# A minibinder against 7-cyano-7-deazaguanine reductase

The starting design was a 64-residue minibinder that held its first helix, its first strand and the following loop against 7-cyano-7-deazaguanine reductase from Aestuariispira. All structures and binding outcomes here are computed predictions, with no affinity measurements behind them.

Target sequence: MTAKDESQLLERGDMPDRIKRQSTLETAPNPNPAVDYLCELSVKAVDDYATVHLFYVPDKLLLTTQAFELYLHEFDRHAFASLEELALTILDDLNNELVARWIQIRVEADAKGLDRGHRVMVEDRQPKWDNGFLLARLAGF

Starting binder: SIEVVEKLMRRIENNARKLKEDPGKSSTEFYFRDFKVILVLEDGKVYAYVINLEGEVKEIVVDV

The predicted pose of the binder on its target:
Amino acid sequence: MTAKDESQLLERGDMPDRIKRQSTLETAPNPNPAVDYLCELSVKAVDDYATVHLFYVPDKLLLTTQAFELYLHEFDRHAFASLEELALTILDDLNNELVARWIQIRVEADAKGLDRGHRVMVEDRQPKWDNGFLLARLAGF
Amino acid sequence: SIEVVEKLMRRIENNARKLKEDPGKSSTEFYFRDFKVILVLEDGKVYAYVINLEGEVKEIVVDV
């Protein structure tokens, strides 16, 4: 196996490099950190294998749709073992780069694919933040 | 850069608070870009060890 072949196999079979993933998540300043509000970004990703929904309450930073799309473009369908791994990886990267007060990632397999009906939801928040009234509105959002 | 340092410190602080609130843990770790970060709860204080690719370690006392 040549160095080129070995490198290509690793790229096809491995999760995208952490440094690259996290550095593509460019952010912008939150226009008013004194106000709690909900944001949603939804992107069909991984060569249309899955749809990724991001919900968050921003702290200092916002994530643009363009940055989120570019980030998700780096994931290959074969780079992760499961939708659970994908969702948890995205959550970990956003915990680094977005640092939201509250964040929820939902990953749903394409409705026309072999994994249709498979859905994963992962969530995290800053320990001292609480705004249950705002989060109650997520159902109608 | 300053923005990257702010993101790192915020994640360290959030994880330190979680560590102090979890009675079953005395340490936790995560990766931040090209750094490995280890948090240790010792004598009621959280210490963060930030390790670069060359193995160099910076120690930070986290006040949370």

Along the binder's helix 1, Lys7, Arg11 and Lys18 formed salt bridges with target Glu97, Asp92 and Asp124, respectively. Binder Arg10 lay against target Lys60 and Val99, while Asn14 and Arg17 met target Pro127, with Arg17 also near the target's positively charged Lys128.

On the binder's strand 1, Tyr31 rested on target Arg18 and Phe32 on target Asn96. In the next loop, Arg33 paired with target Glu97 and Asp34 touched target Ile19. Each mutant was compared with the reference, meaning the best design up to that point.

## Strand 1 and the loops

The first mutant combined Glu3→Arg, near the binder's N-terminus, with Phe30→Leu in strand 1. Glu3 had grazed target Thr27, and Phe30 had grazed target Asn96. The pair was predicted to impair binding and was dropped. The mutant could not be placed reliably on the target, and neither swap could be singled out as the cause.

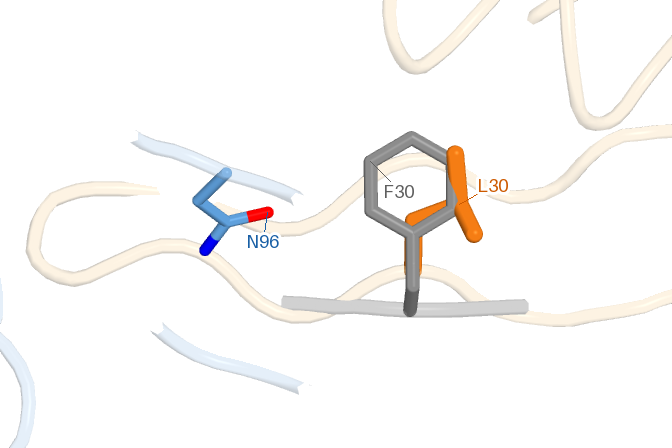
Phe30→Leu beside target Asn96, with the old side chain in gray, the new one in orange and the target in blue. Only one of the repeated predictions is pictured each time, with dashes for its possible hydrogen bonds; the text counts only contacts that most of the models share.

Asp34→Glu lengthened the acidic loop residue that lay against target Ile19. Predicted affinity rose, and this mutant became the reference. Glu34 met the same isoleucine. Its extra methylene may have let it touch that nonpolar side chain while holding the charge farther out in solvent.

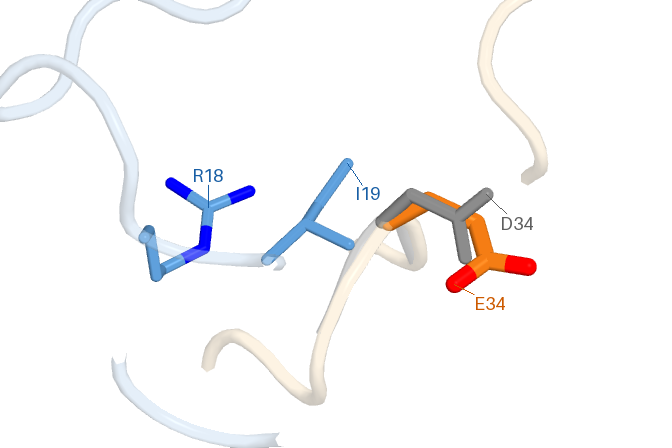
Asp34→Glu with target Arg18 and Ile19.

Glu3→His, Glu21→Lys and Arg33→Asn came together. In the reference, Glu3 hydrogen-bonded to target Thr27, and Glu21 in helix 1 brushed target Pro127 and Lys128. Arg33 made backbone hydrogen bonds to target Arg18 and Gln22, plus its salt bridge to target Glu97. The model rated this mutant less likely to bind, and it was set aside without a dependable pose. Asparagine cannot keep the salt bridge, a plausible cost, although the other swaps may have contributed.

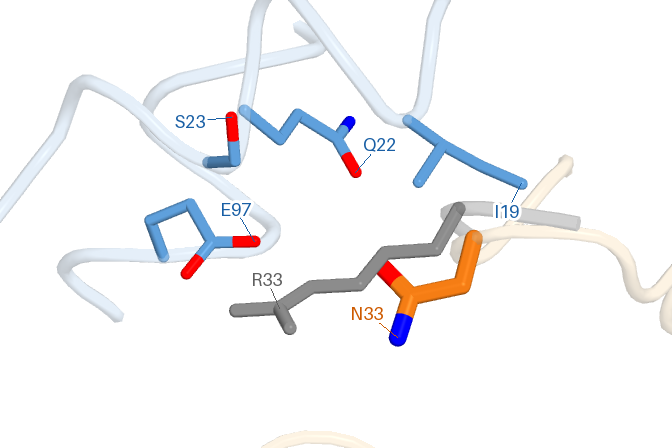
Arg33→Asn among target Ile19, Gln22, Ser23 and Glu97.

Ser27→Arg put a long, positive side chain at a strand 1 position with no lasting target contact. Predicted affinity stayed about level, so the reference stood. The arginine found no steady partner either, which probably explains the indifference.

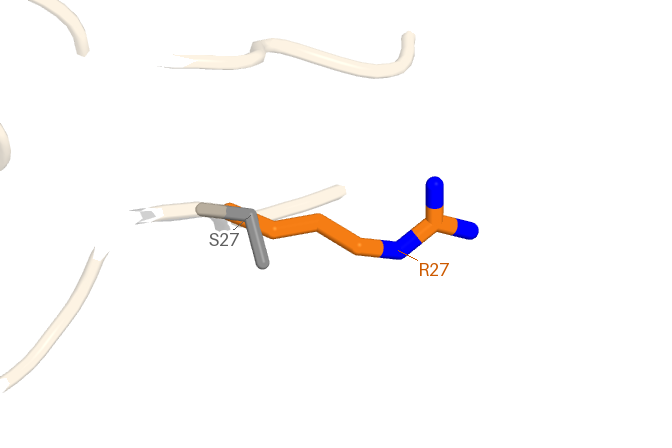
Ser27→Arg, with no target residue near enough to draw.

Phe32→Trp enlarged the aromatic ring resting on target Asn96. The modelled interaction got much weaker, and the swap was not kept. No reliable pose emerged. The bulkier indole may have been hard to accommodate in this particular sequence, but there were no contacts to confirm that.

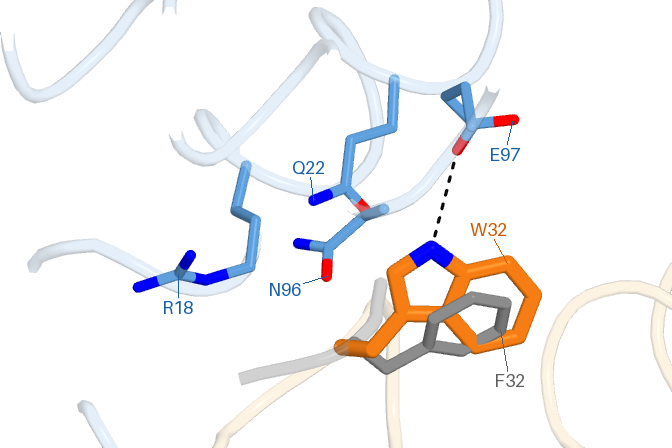
Phe32→Trp with target Arg18, Gln22, Asn96 and Glu97.

## Helix 1 and the ring against target Asn96

The next mutant paired Arg17→Gln with Ser27→Arg. Arg17 had leaned on target Pro127, while Ser27 had no steady partner. The pair was predicted to improve binding, and both swaps entered the reference. Gln17 kept the proline contact and Arg27 stayed unengaged. Because Ser27→Arg alone had made little difference, Gln17 was the likelier source of the gain, perhaps by removing a positive charge that the starting design had placed near target Lys128.

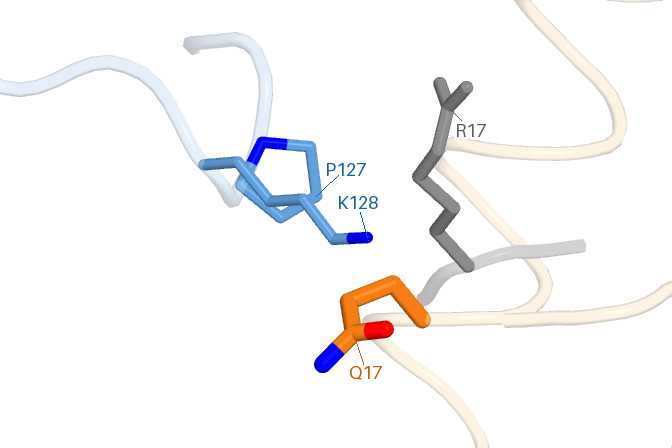
Arg17→Gln beside target Pro127 and Lys128.

Phe32→Trp was then made on this updated reference, where the phenylalanine still lay on target Asn96. Predicted affinity fell sharply, and Phe32 stayed. Again the model could not settle on a placement, suggesting that Gln17 and Arg27 did little to help the larger ring fit.

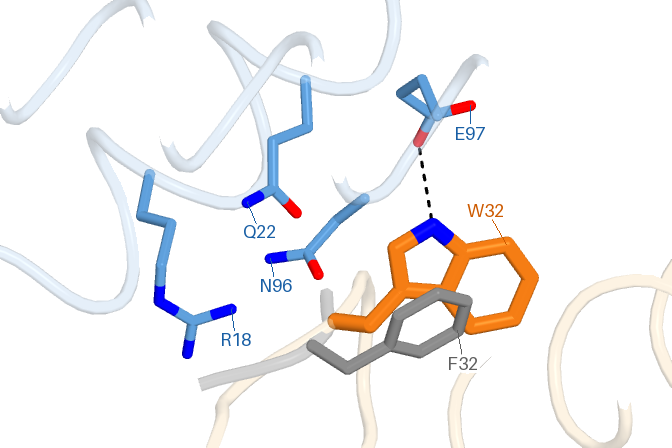
Phe32→Trp near target Arg18, Gln22, Asn96 and Glu97.

Asn14→Leu in helix 1 was combined with Glu29→Ala in strand 1 and Gly55→Gln in strand 4. Only Asn14 had consistently touched the target, at Gln126 and Pro127. The modelled interaction got weaker, and the reference was retained. Leu14 kept target Gln126 but lost the proline, and the other two made no lasting contact. Leucine may have suited this largely polar target loop less well, though replacing a glycine could also have strained the binder's fold.

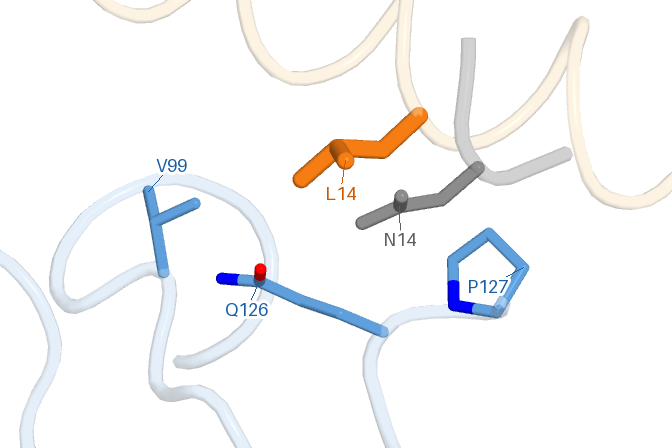
Asn14→Leu with target Val99, Gln126 and Pro127.

Another mutant joined Phe32→Trp, at the contact with target Asn96, to Glu59→Val, at a strand 4 position without a target partner. By the model it was far less likely to bind, and it was discarded. Its pose was uncertain, but the outcome resembled that of the tryptophan alone, so Val59 apparently offered no rescue.

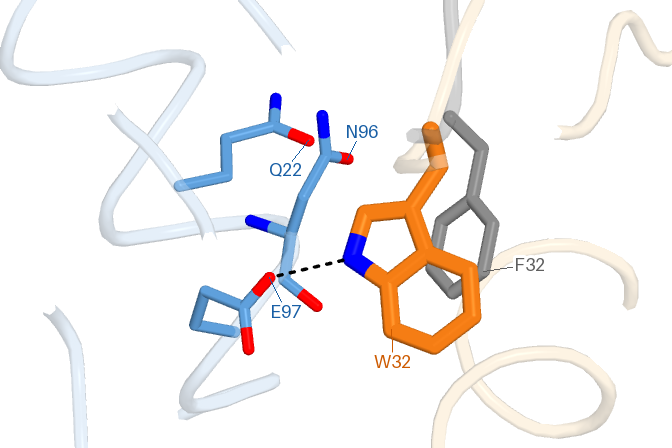
Phe32→Trp beside target Gln22, Asn96 and Glu97.

Phe32→Trp was next accompanied by two loop swaps, Glu34→Asp and Leu53→Glu. Phe32 had rested on target Asn96, Glu34 had skimmed target Met15 and Ile19, and Leu53 had sat against that same methionine. The set was predicted to impair binding severely and was not adopted. Trp32 did meet target Asn96, and Asp34 met target Ile19, but Glu53 lost the methionine. A carboxylate is a poor partner for that greasy side chain, so this may have added to any cost of the tryptophan and of undoing the earlier swap at position 34.

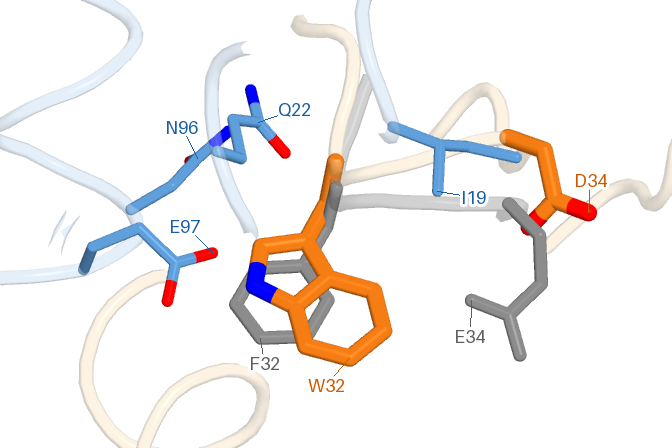
Phe32→Trp and Glu34→Asp with target Ile19, Gln22, Asn96 and Glu97.

Glu3→Phe, Asn14→Tyr and Glu34→Trp replaced three polar residues with aromatics. Glu3 had lightly touched target Thr27 and Leu61, Asn14 had lain against target Gln126 and Pro127, and Glu34 had just reached target Met15 and Ile19. Predicted affinity dropped steeply, leaving the reference unchanged. There was no trustworthy pose to inspect, so crowding by one or more rings was only a possible explanation.

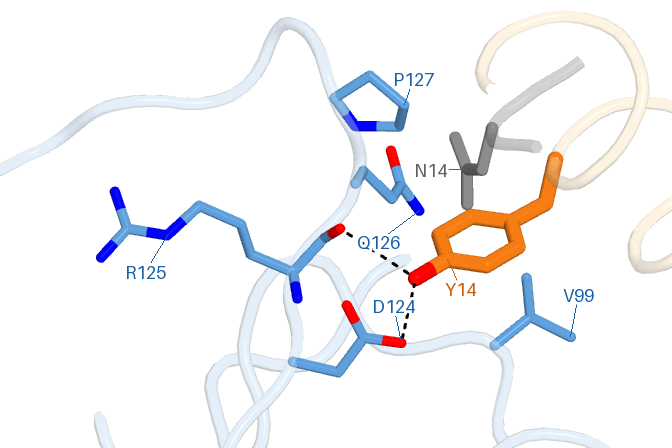
Asn14→Tyr among target Val99, Asp124, Arg125, Gln126 and Pro127.

Lys7→Arg came with Ile51→Phe and Val57→Ile, in strands 3 and 4. Lys7 had touched target Val99 and held target Glu97 through both a salt bridge and a hydrogen bond to its backbone; the other two had no regular target contact. This mutant was much less likely to bind, by the model, and was rejected. It could not be positioned with confidence. Arginine keeps the charge but changes the hydrogen-bond geometry, and the strand swaps could have disturbed the binder's own packing, so the cause remained open.

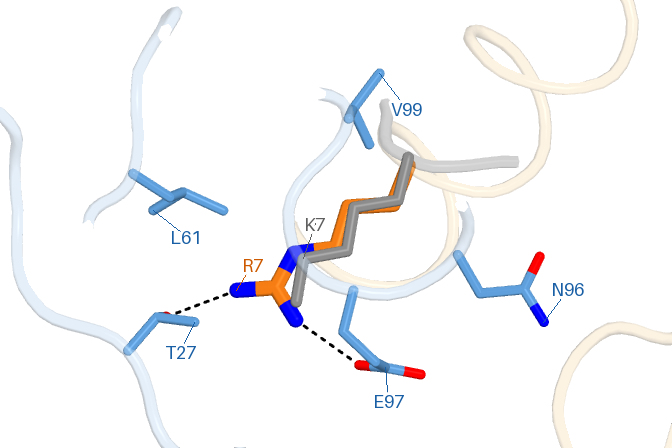
Lys7→Arg with target Thr27, Leu61, Asn96, Glu97 and Val99.

Asn15→Asp in helix 1 and Val62→Leu in strand 4 were made together with Phe32→Trp. Of the old residues, only Phe32 had a steady partner, target Asn96. The modelled interaction got stronger, and all three swaps passed into the reference. Trp32 lay on target Asn96, while Asp15 and Leu62 made no lasting target contact.

Contacts along helix 1 also shifted. Binder Lys7 gained a hydrogen bond to target Thr27 and contact with target Leu61, giving up its close fit against target Glu97 and the bond to that residue's backbone. Binder Arg10 gained a hydrogen bond to the backbone of target Leu98, and binder Asn14 left target Gln126. Since tryptophan alone had fared badly on the same reference, Asp15, Leu62 or both may have reseated the binder enough to admit the ring.

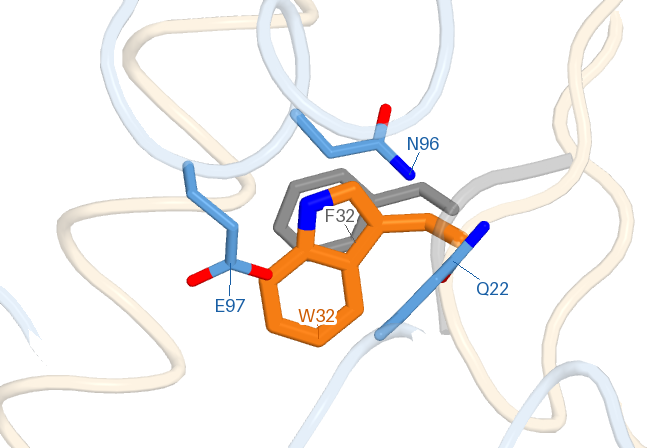
Phe32→Trp with target Gln22, Asn96 and Glu97.

## The ends of helix 1 and the strand edge

Val5→Pro changed a residue in the loop before helix 1 that had no steady contact with the target. Predicted binding was essentially unchanged, and the reference stayed. Pro5 had no partner either, consistent with a tolerant position. Elsewhere, binder Arg33 picked up a contact with target Ser23, to no evident benefit.

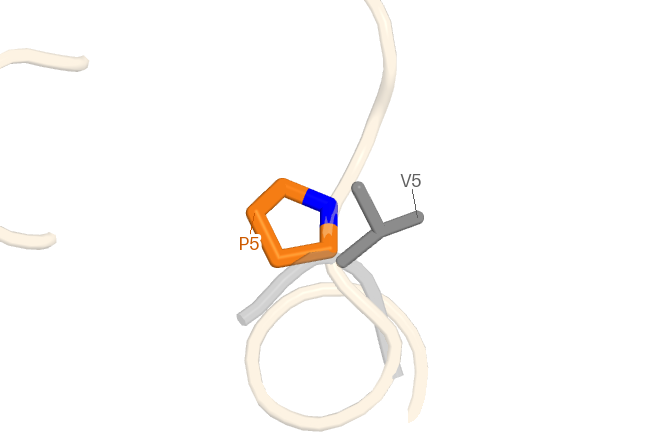
Val5→Pro, with no target residue close enough to show.

Glu21→Leu removed a charge from the helix position that had only brushed target Pro127 and Lys128. The mutant was about as likely to bind as the reference, by the model, and did not replace it. Leu21 settled against the proline, a reasonable nonpolar match, and binder Tyr31 gained a hydrogen bond to target Glu11. These additions were perhaps too peripheral to matter by themselves.

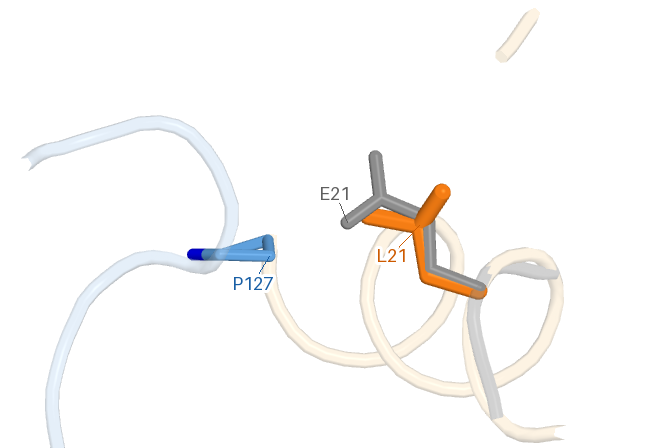
Glu21→Leu beside target Pro127.

Val5→Pro and Glu21→Leu were then combined with Glu42→Lys in strand 2. Val5 and Glu42 had lacked target partners, and Glu21 had its glancing contact with target Pro127 and Lys128. Predicted affinity rose, making this the reference. Leu21 again covered the proline, and Pro5 and Lys42 stayed unengaged, while binder Gln17 and Glu34 lost contact with target Pro127 and Ile19, respectively. The contacts did not explain the gain. It may have come from the charge reversal at position 42, which was not tested alone, or from the combination.

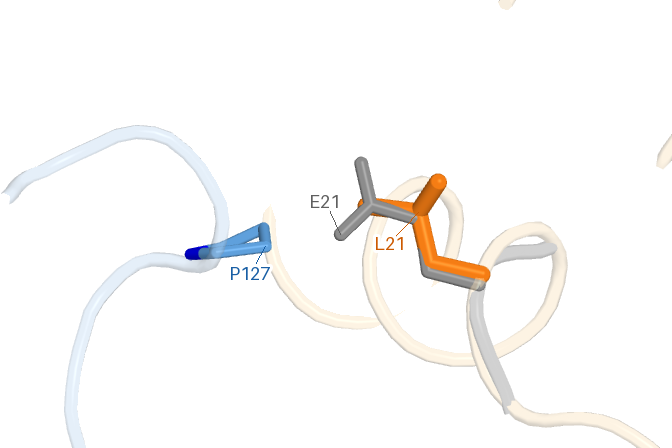
Glu21→Leu shown with target Pro127.

Tyr31→Trp enlarged the strand residue that lay on target Arg18 and hydrogen-bonded through its backbone to target Gln22 and Asn96. The modelled interaction held about steady, so Tyr31 was retained. Trp31 kept the arginine contact and the bond to target Asn96, though not the one to Gln22, and binder Glu34 regained target Ile19. Either ring could presumably offer the arginine a flat face.

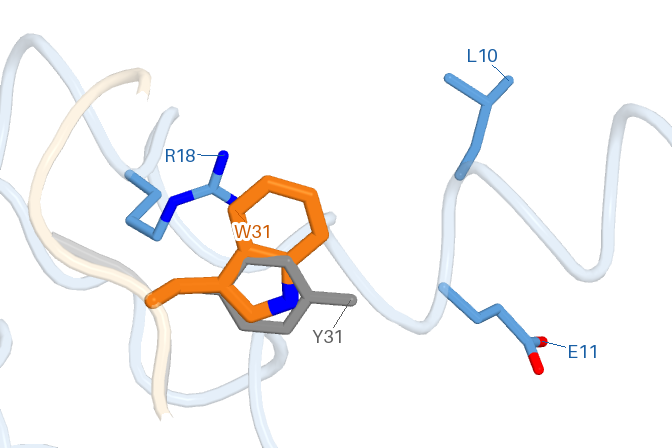
Tyr31→Trp with target Leu10, Glu11 and Arg18.

## The whole interface

The best design overall carried Val5→Pro, Asn15→Asp, Arg17→Gln, Glu21→Leu, Ser27→Arg, Phe32→Trp, Asp34→Glu, Glu42→Lys and Val62→Leu. It was far more likely to bind than the starting design, by the model, and its interface was predicted with confidence.

Final binder: SIEVPEKLMRRIENDAQKLKLDPGKSRTEFYWREFKVILVLKDGKVYAYVINLEGEVKEIVLDV

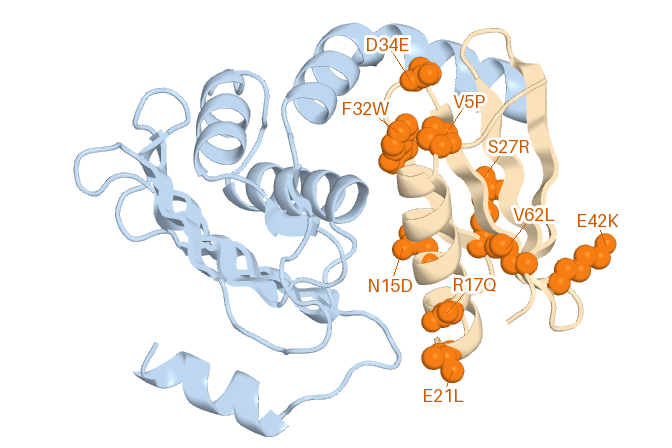
The final complex, with the target in pale blue, the binder in pale orange and side chains that differ from the start as orange spheres.

The predictions favor a helix that presents positive side chains to the target's acidic ones. In the final model, binder Lys7, Arg10, Arg11 and Lys18 paired with target Glu97, Asp59, Asp92 and Asp124, respectively, and loop residue Arg33 also engaged target Glu97. Near target Pro127 and Lys128, the predictions lean toward uncharged binder residues: asparagine at 14 and glutamine at 17, with leucine accepted at 21.

On the strand side, they favor backbone hydrogen bonds from binder positions 31 and 33, tyrosine or tryptophan at 31 against target Arg18, and an aromatic ring at 32 against target Asn96. Glutamate is preferred to aspartate at 34, and a nonpolar residue at 53 appears to suit target Met15.

They argue against tryptophan at 32 unless it comes with support such as Asp15 and Leu62 appeared to give. Less firmly, because these swaps came in groups, they also discourage replacing binder Lys7 or Arg33, putting an acid at 53, or adding bulky side chains at 3, 14 and 34.